Designing an antibody Fv against a BON domain-containing protein from a Gemmataceae bacterium

Target sequence, possibly one domain of the protein: MTLDTHECRIDPGCQEILDELEARVRNSLGGRLQDFRILRQDGCLILQGRATSYYVKQLAQHHVQACSELPVLANDIEVV

Starting Fv: VH: EVQLQESGPSLVKPSQTLSLTCSVTGDSVTSNFWSWIRKFPGNKLEYMGYIDQGGGTYYHPSLKSRISITRDTSKNQYYLQLNSVTTEDTATYYCARRPFFYWGQGTSVTVSS VL: DIVLTQSPATLSVTPGDSVSLSCRASQSVFRFLHWYQQKSHESPRLLIKYASRLESGIPSRFSGSGSGTDFTLSINSVETEDFGMYFCQQIDFNSVTFGGGTKLEIK

The site spans two helical stretches of the target, one bearing E16, I17, E20, L21 and R24, the other L59, Q61, H62, H63, Q65, A66 and C67, along with loop residues C14, S68 and E69. At the start, the light chain reaches both helices, while the heavy chain meets the second and the loop after it. Binder residues are marked heavy or light and numbered sequentially along each chain; all others are the target's.

Every structure and outcome here comes from a computer prediction, and none was measured in a laboratory. Each step alters the incumbent, the best design so far, and is compared with it.

1. How does heavy R98M/light F30S compare with the start? Result: It is superior by the score and becomes the incumbent. In CDR-H3, heavy M98 rests against target A66 as the arginine did, without bringing a charge to that small nonpolar residue. In CDR-L1, light S30 gives up the phenylalanine's contact with target R24 and only grazes E20. Heavy D52 also gains a hydrogen bond to target H62. A better chemical match at A66 may contribute, but neither change is tested alone.

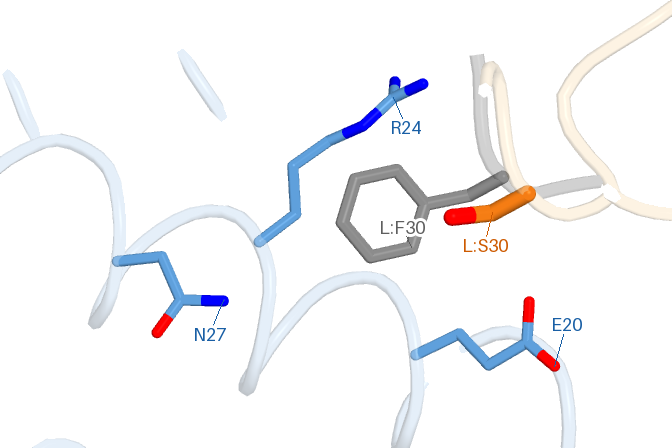
Light F30S near target E20, R24 and N27, with the old side chain gray, the new one orange and target residues blue. The close-ups each come from a single predicted structure, whose polar contacts are dashed; the text counts only contacts that most of the models share.

2. What does light Y50F do? Result: The score is about level, and the incumbent stays. This CDR-L2 tyrosine lies against target I17 and hydrogen bonds to the backbone of C67 and E69. Phenylalanine lacks the hydroxyl for those bonds but touches all three residues, while contacts elsewhere are both gained and lost. The new packing may offset the missing bonds.

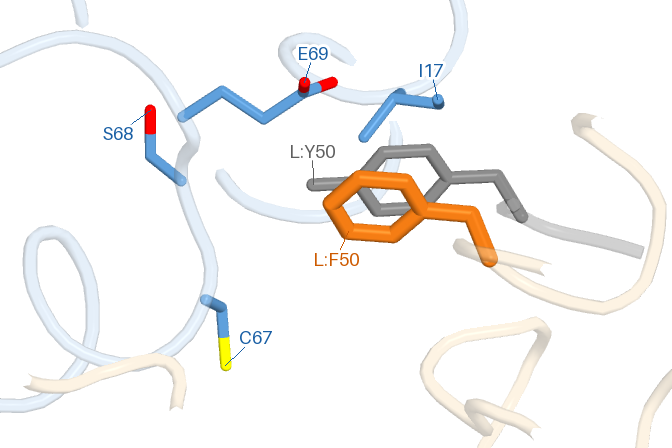
Light Y50F beside target I17, C67, S68 and E69.

3. How does heavy D52N/P99F fare? Result: The pair is inferior by the score and is dropped. In CDR-H2, heavy N52 loses the aspartate's hydrogen bond to target H62. In CDR-H3, heavy F99 meets target A66, S68 and E69, where proline met C67 and S68. Heavy F100 replaces heavy F101 against E69, heavy F33 leaves H62, and heavy Q53 loses its bond to Q65. Replacing a compact, rigid proline may unsettle the loops, though the pairing leaves the cause open.

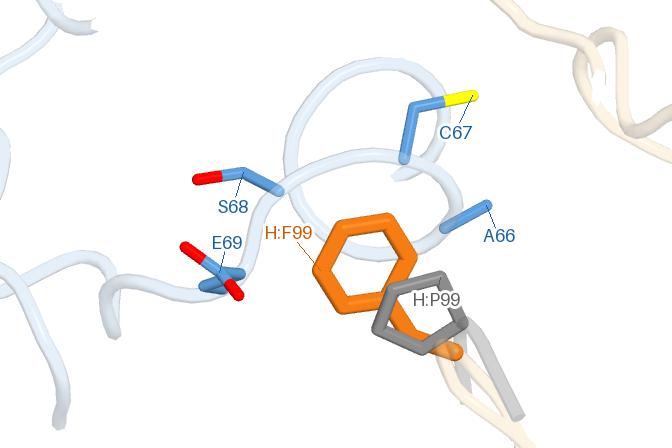
Heavy P99F with target A66, C67, S68 and E69.

4. What follows from heavy Y50M/light D92Q? Result: By the score it is comparable, so neither change is kept. Heavy Y50 in CDR-H2 only brushes target H62, and methionine finds no lasting contact. In CDR-L3, light Q92 still lies against target R24 but cannot form the aspartate's salt bridge. That bridge may be dispensable, or new contacts such as heavy Y58 with target H62 may compensate.

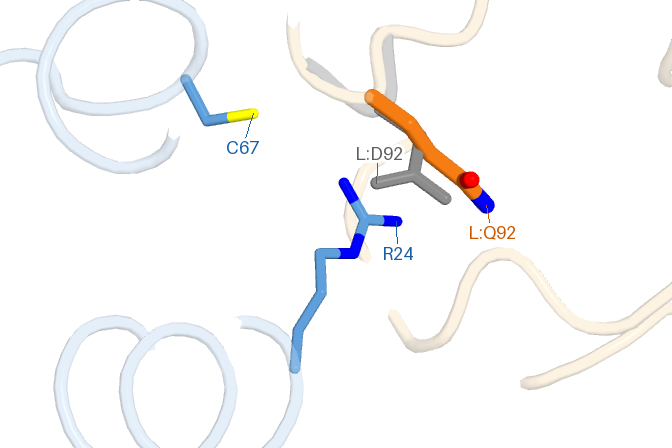
Light D92Q near target R24 and C67.

5. What is the effect of light F32M? Result: The score rates it inferior, and the incumbent stands. The CDR-L1 ring spans both target helices, touching I17, E20, L21, R24 and C67. Methionine retains only I17 and L21, and light F93 loses target L59. A flexible nonpolar chain apparently cannot cover the surface that a broad ring does.

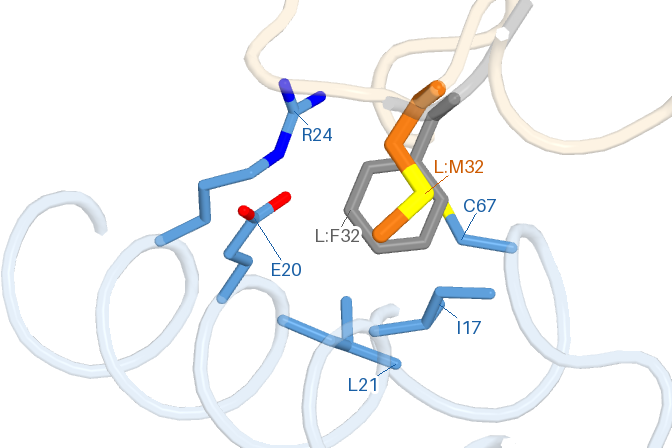
Light F32M among target I17, E20, L21, R24 and C67.

6. Where does heavy S31D leave the design? Result: It is essentially unchanged by the score, and serine stays. Neither residue at this CDR-H1 position holds a steady contact with the target in this comparison. Light K49 gains packing against target E69, but the added charge itself seems to have no partner.

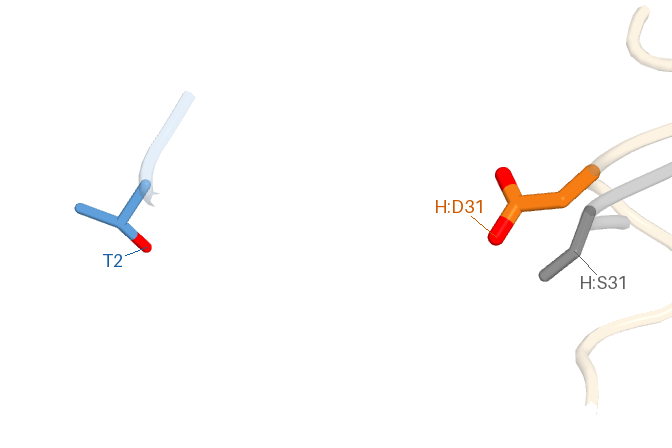
Heavy S31D with target T2.

7. How does heavy F33H/light I91W compare? Result: This variant is inferior by the score and is set aside. In CDR-H1, heavy H33 keeps target Q65 but loses H62. In CDR-L3, light W91 still touches target A66 and C67, but the position's backbone hydrogen bond to R24 disappears. Heavy M98 also stops packing against A66, and light D92 against R24. Tryptophan may crowd its neighbors, although the histidine could share the responsibility.

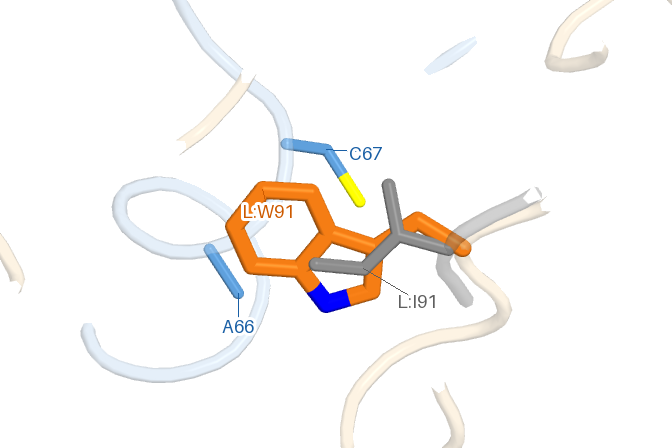
Light I91W beside target A66 and C67.

8. What happens with heavy F33I? Result: Superior by the score, it becomes the incumbent. Isoleucine keeps the ring's contacts with target H62 and Q65 and adds A66. The backbone of heavy S31 now hydrogen bonds to Q65 and heavy Y50 settles against H62, while heavy D52 loses its bond to H62 and light I91 leaves A66. The smaller, branched side chain probably fits this face of the helix more closely.

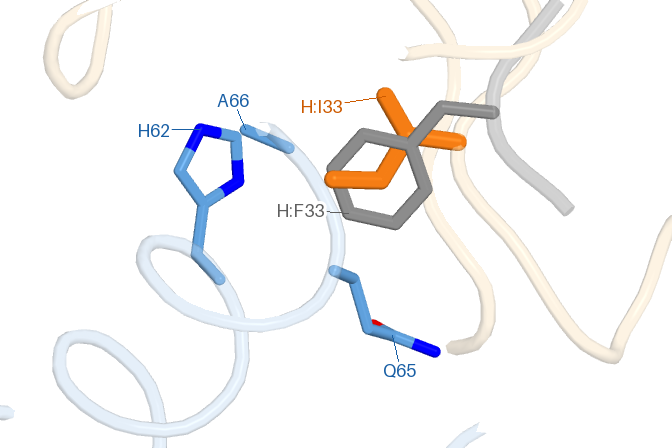
Heavy F33I with target H62, Q65 and A66.

9. What does heavy S31R/light I91V do? Result: The score is much the same, so the incumbent remains. Heavy R31 has no stable contact, and the serine's backbone bond to target Q65 is gone. Light V91 preserves the backbone bond to target R24. A slightly smaller branched residue appears acceptable there, at least in this combination.

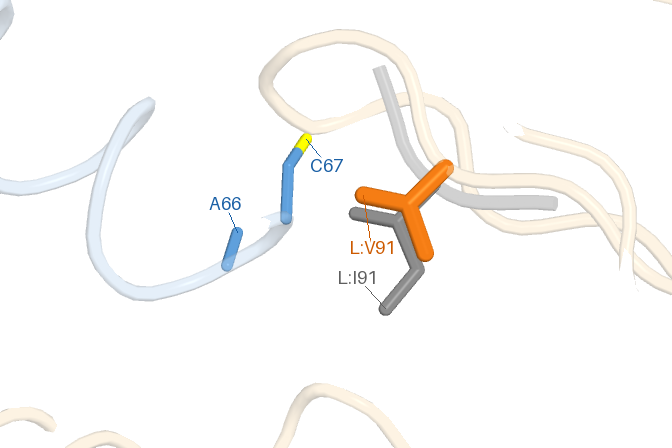
Light I91V near target A66 and C67.

10. How does light I91F fare? Result: It proves inferior by the score, and isoleucine is retained. Light F91 keeps the backbone bond to target R24 and adds contacts with A66 and C67, while light F93 reaches V25. However, light D92 no longer packs against R24, just as in the variant with light W91. A large ring may displace this neighbor at a cost that the extra contacts do not repay.

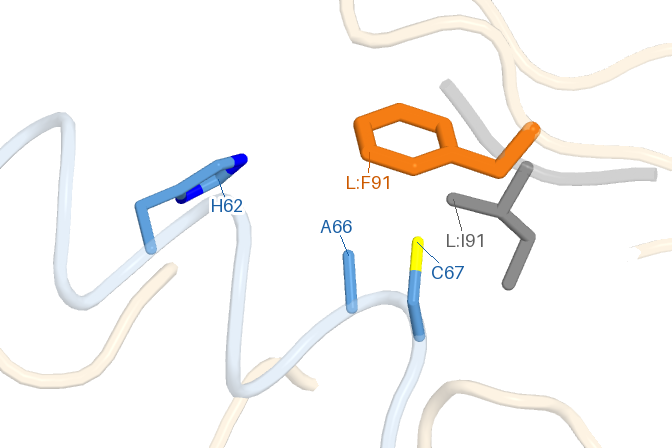
Light I91F with target H62, A66 and C67.

11. What comes of heavy R97T? Result: It is far inferior by the score and is discarded. Neither arginine nor threonine at this CDR-H3 position makes a persistent target contact, yet the Fv adopts a different pose. Direct contacts do not explain the loss. The arginine may support the loop's shape or the arrangement of the two chains.

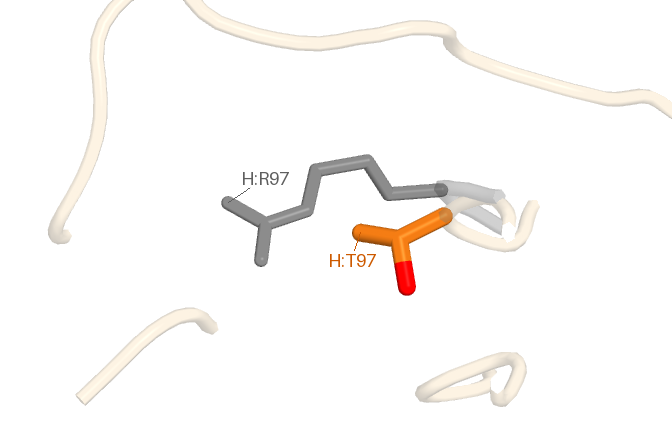
Heavy R97T with the earlier binder overlaid on the variant's pose, and no target residue near enough to draw.

12. What is the effect of light Y50E/F93N? Result: By the score the pair is far inferior, and the incumbent holds. Light Y50 engages target I17 and the backbone of C67 and E69, while light F93 in CDR-L3 covers L59, H62 and H63. With both replaced, the Fv cannot be placed reliably, so its new contacts are unknown. Losing two aromatic surfaces and introducing an acid near target E69 are plausible causes that this step cannot separate.

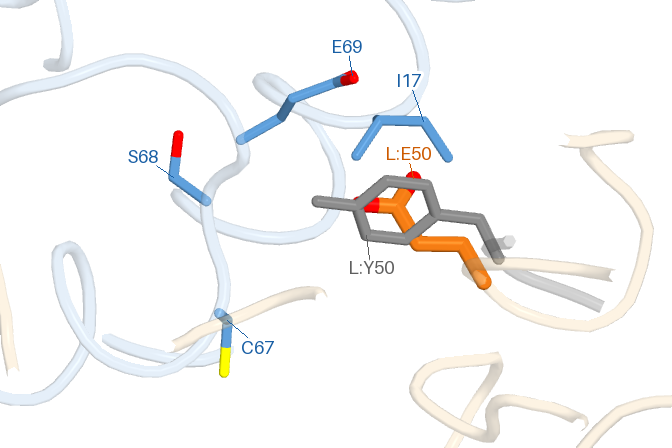
Light Y50E, with the variant laid onto the earlier design's pose beside target I17, C67, S68 and E69.

13. Where does heavy Q53N/light R31I leave the design? Result: The score rates it superior, and both changes enter the incumbent. Heavy position 53 in CDR-H2 only skims the target before and after. In CDR-L1, light R31 forms salt bridges with target E16 and E20, whereas light I31 packs against I17 and E20, and light F32 gives up I17. Nonpolar cover for I17 may be worth more than salt bridges that compete with water, but neither change can take sole credit.

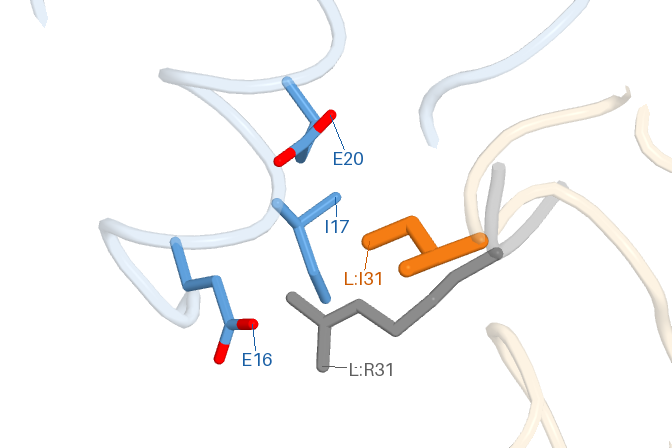
Light R31I beside target E16, I17 and E20.

14. What happens with heavy F101I? Result: The change is inferior by the score and is not adopted. Both side chains at this CDR-H3 position lie against target E69, so the contacts offer no explanation. The ring might cover the glutamate more fully or brace its own loop.

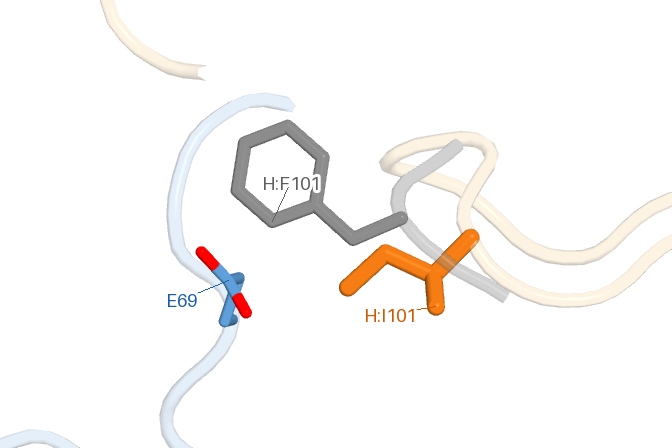
Heavy F101I with target E69.

15. How does light F32Q compare? Result: It is far inferior by the score, so phenylalanine stays. Glutamine hydrogen bonds to target E20 and still touches R24 and C67, but the ring's packing against E20 and L21 is lost. Light V29 also loses its backbone bond to R24. Taken with light F32M, this suggests that the position needs a broad nonpolar face, which a hydrogen bond does not replace.

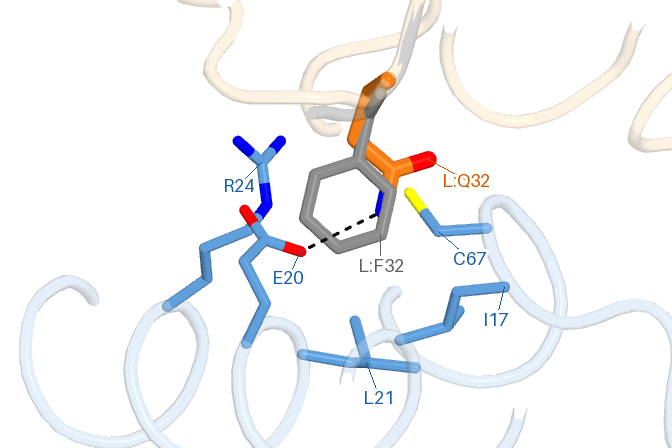
Light F32Q among target I17, E20, L21, R24 and C67.

16. What follows from heavy D52N/light N94F? Result: The two designs are about even by the score, and the incumbent is kept. Heavy N52 loses the aspartate's faint contact with target H62. In CDR-L3, light F94 trades a hydrogen bond to H62 for packing against L59 and H62. Light F93 gains backbone bonds to H62 and H63, heavy Y50 loses its bond to H62, and light E55 no longer sits close to the like-charged target E69. These shifts may roughly cancel.

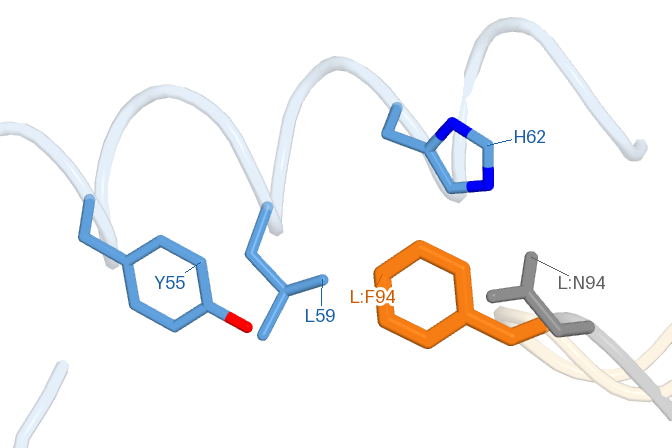
Light N94F near target Y55, L59 and H62.

The best design is the one from step 13, carrying heavy F33I/Q53N/R98M and light F30S/R31I. It is far superior to the start by the score, and its interface is predicted with confidence.

Final Fv: VH: EVQLQESGPSLVKPSQTLSLTCSVTGDSVTSNIWSWIRKFPGNKLEYMGYIDNGGGTYYHPSLKSRISITRDTSKNQYYLQLNSVTTEDTATYYCARMPFFYWGQGTSVTVSS VL: DIVLTQSPATLSVTPGDSVSLSCRASQSVSIFLHWYQQKSHESPRLLIKYASRLESGIPSRFSGSGSGTDFTLSINSVETEDFGMYFCQQIDFNSVTFGGGTKLEIK

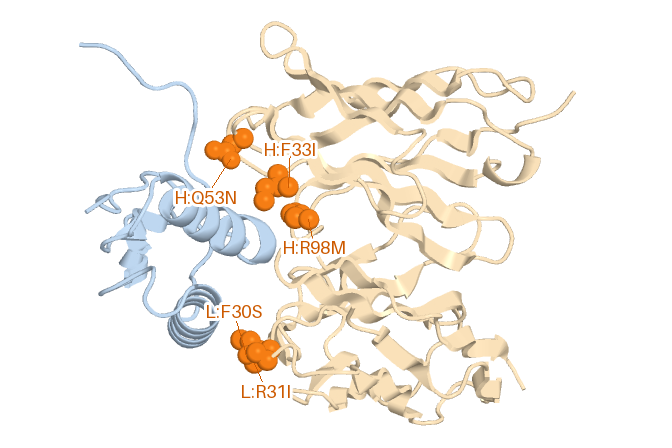
The whole final complex, with the target pale blue, the binder pale orange and side chains that differ from the start as orange spheres.

Against this target, the predictions favor an aromatic light-chain surface flanked by aliphatic residues. The clearest case is light F32, whose ring bridges target E20, L21, R24 and C67. Light Y50 and light F93 carry the interface toward I17 and the patch around H62, and phenylalanine is tolerated at light 50. Light 91 suits isoleucine or valine, with its backbone bonded to target R24 and light D92 packed against the same residue.

On the heavy chain, the predictions favor isoleucine at 33 against target H62, Q65 and A66, phenylalanine at 101 beside E69, and arginine at 97 despite its lack of steady contact. Heavy M98 over target A66 and light I31 over I17 fit a preference for nonpolar cover, though they arrive paired with light S30 and heavy N53, respectively.

The predictions argue against replacing the ring of light F32 with a flexible or polar chain, putting a large ring at light 91, or making light 50 and 93 both small and polar. They also counsel care with heavy R97, heavy F101 and, less certainly, heavy P99. Modelled binding here seems to depend more on side chains of fitting shape than on extra contacts or salt bridges.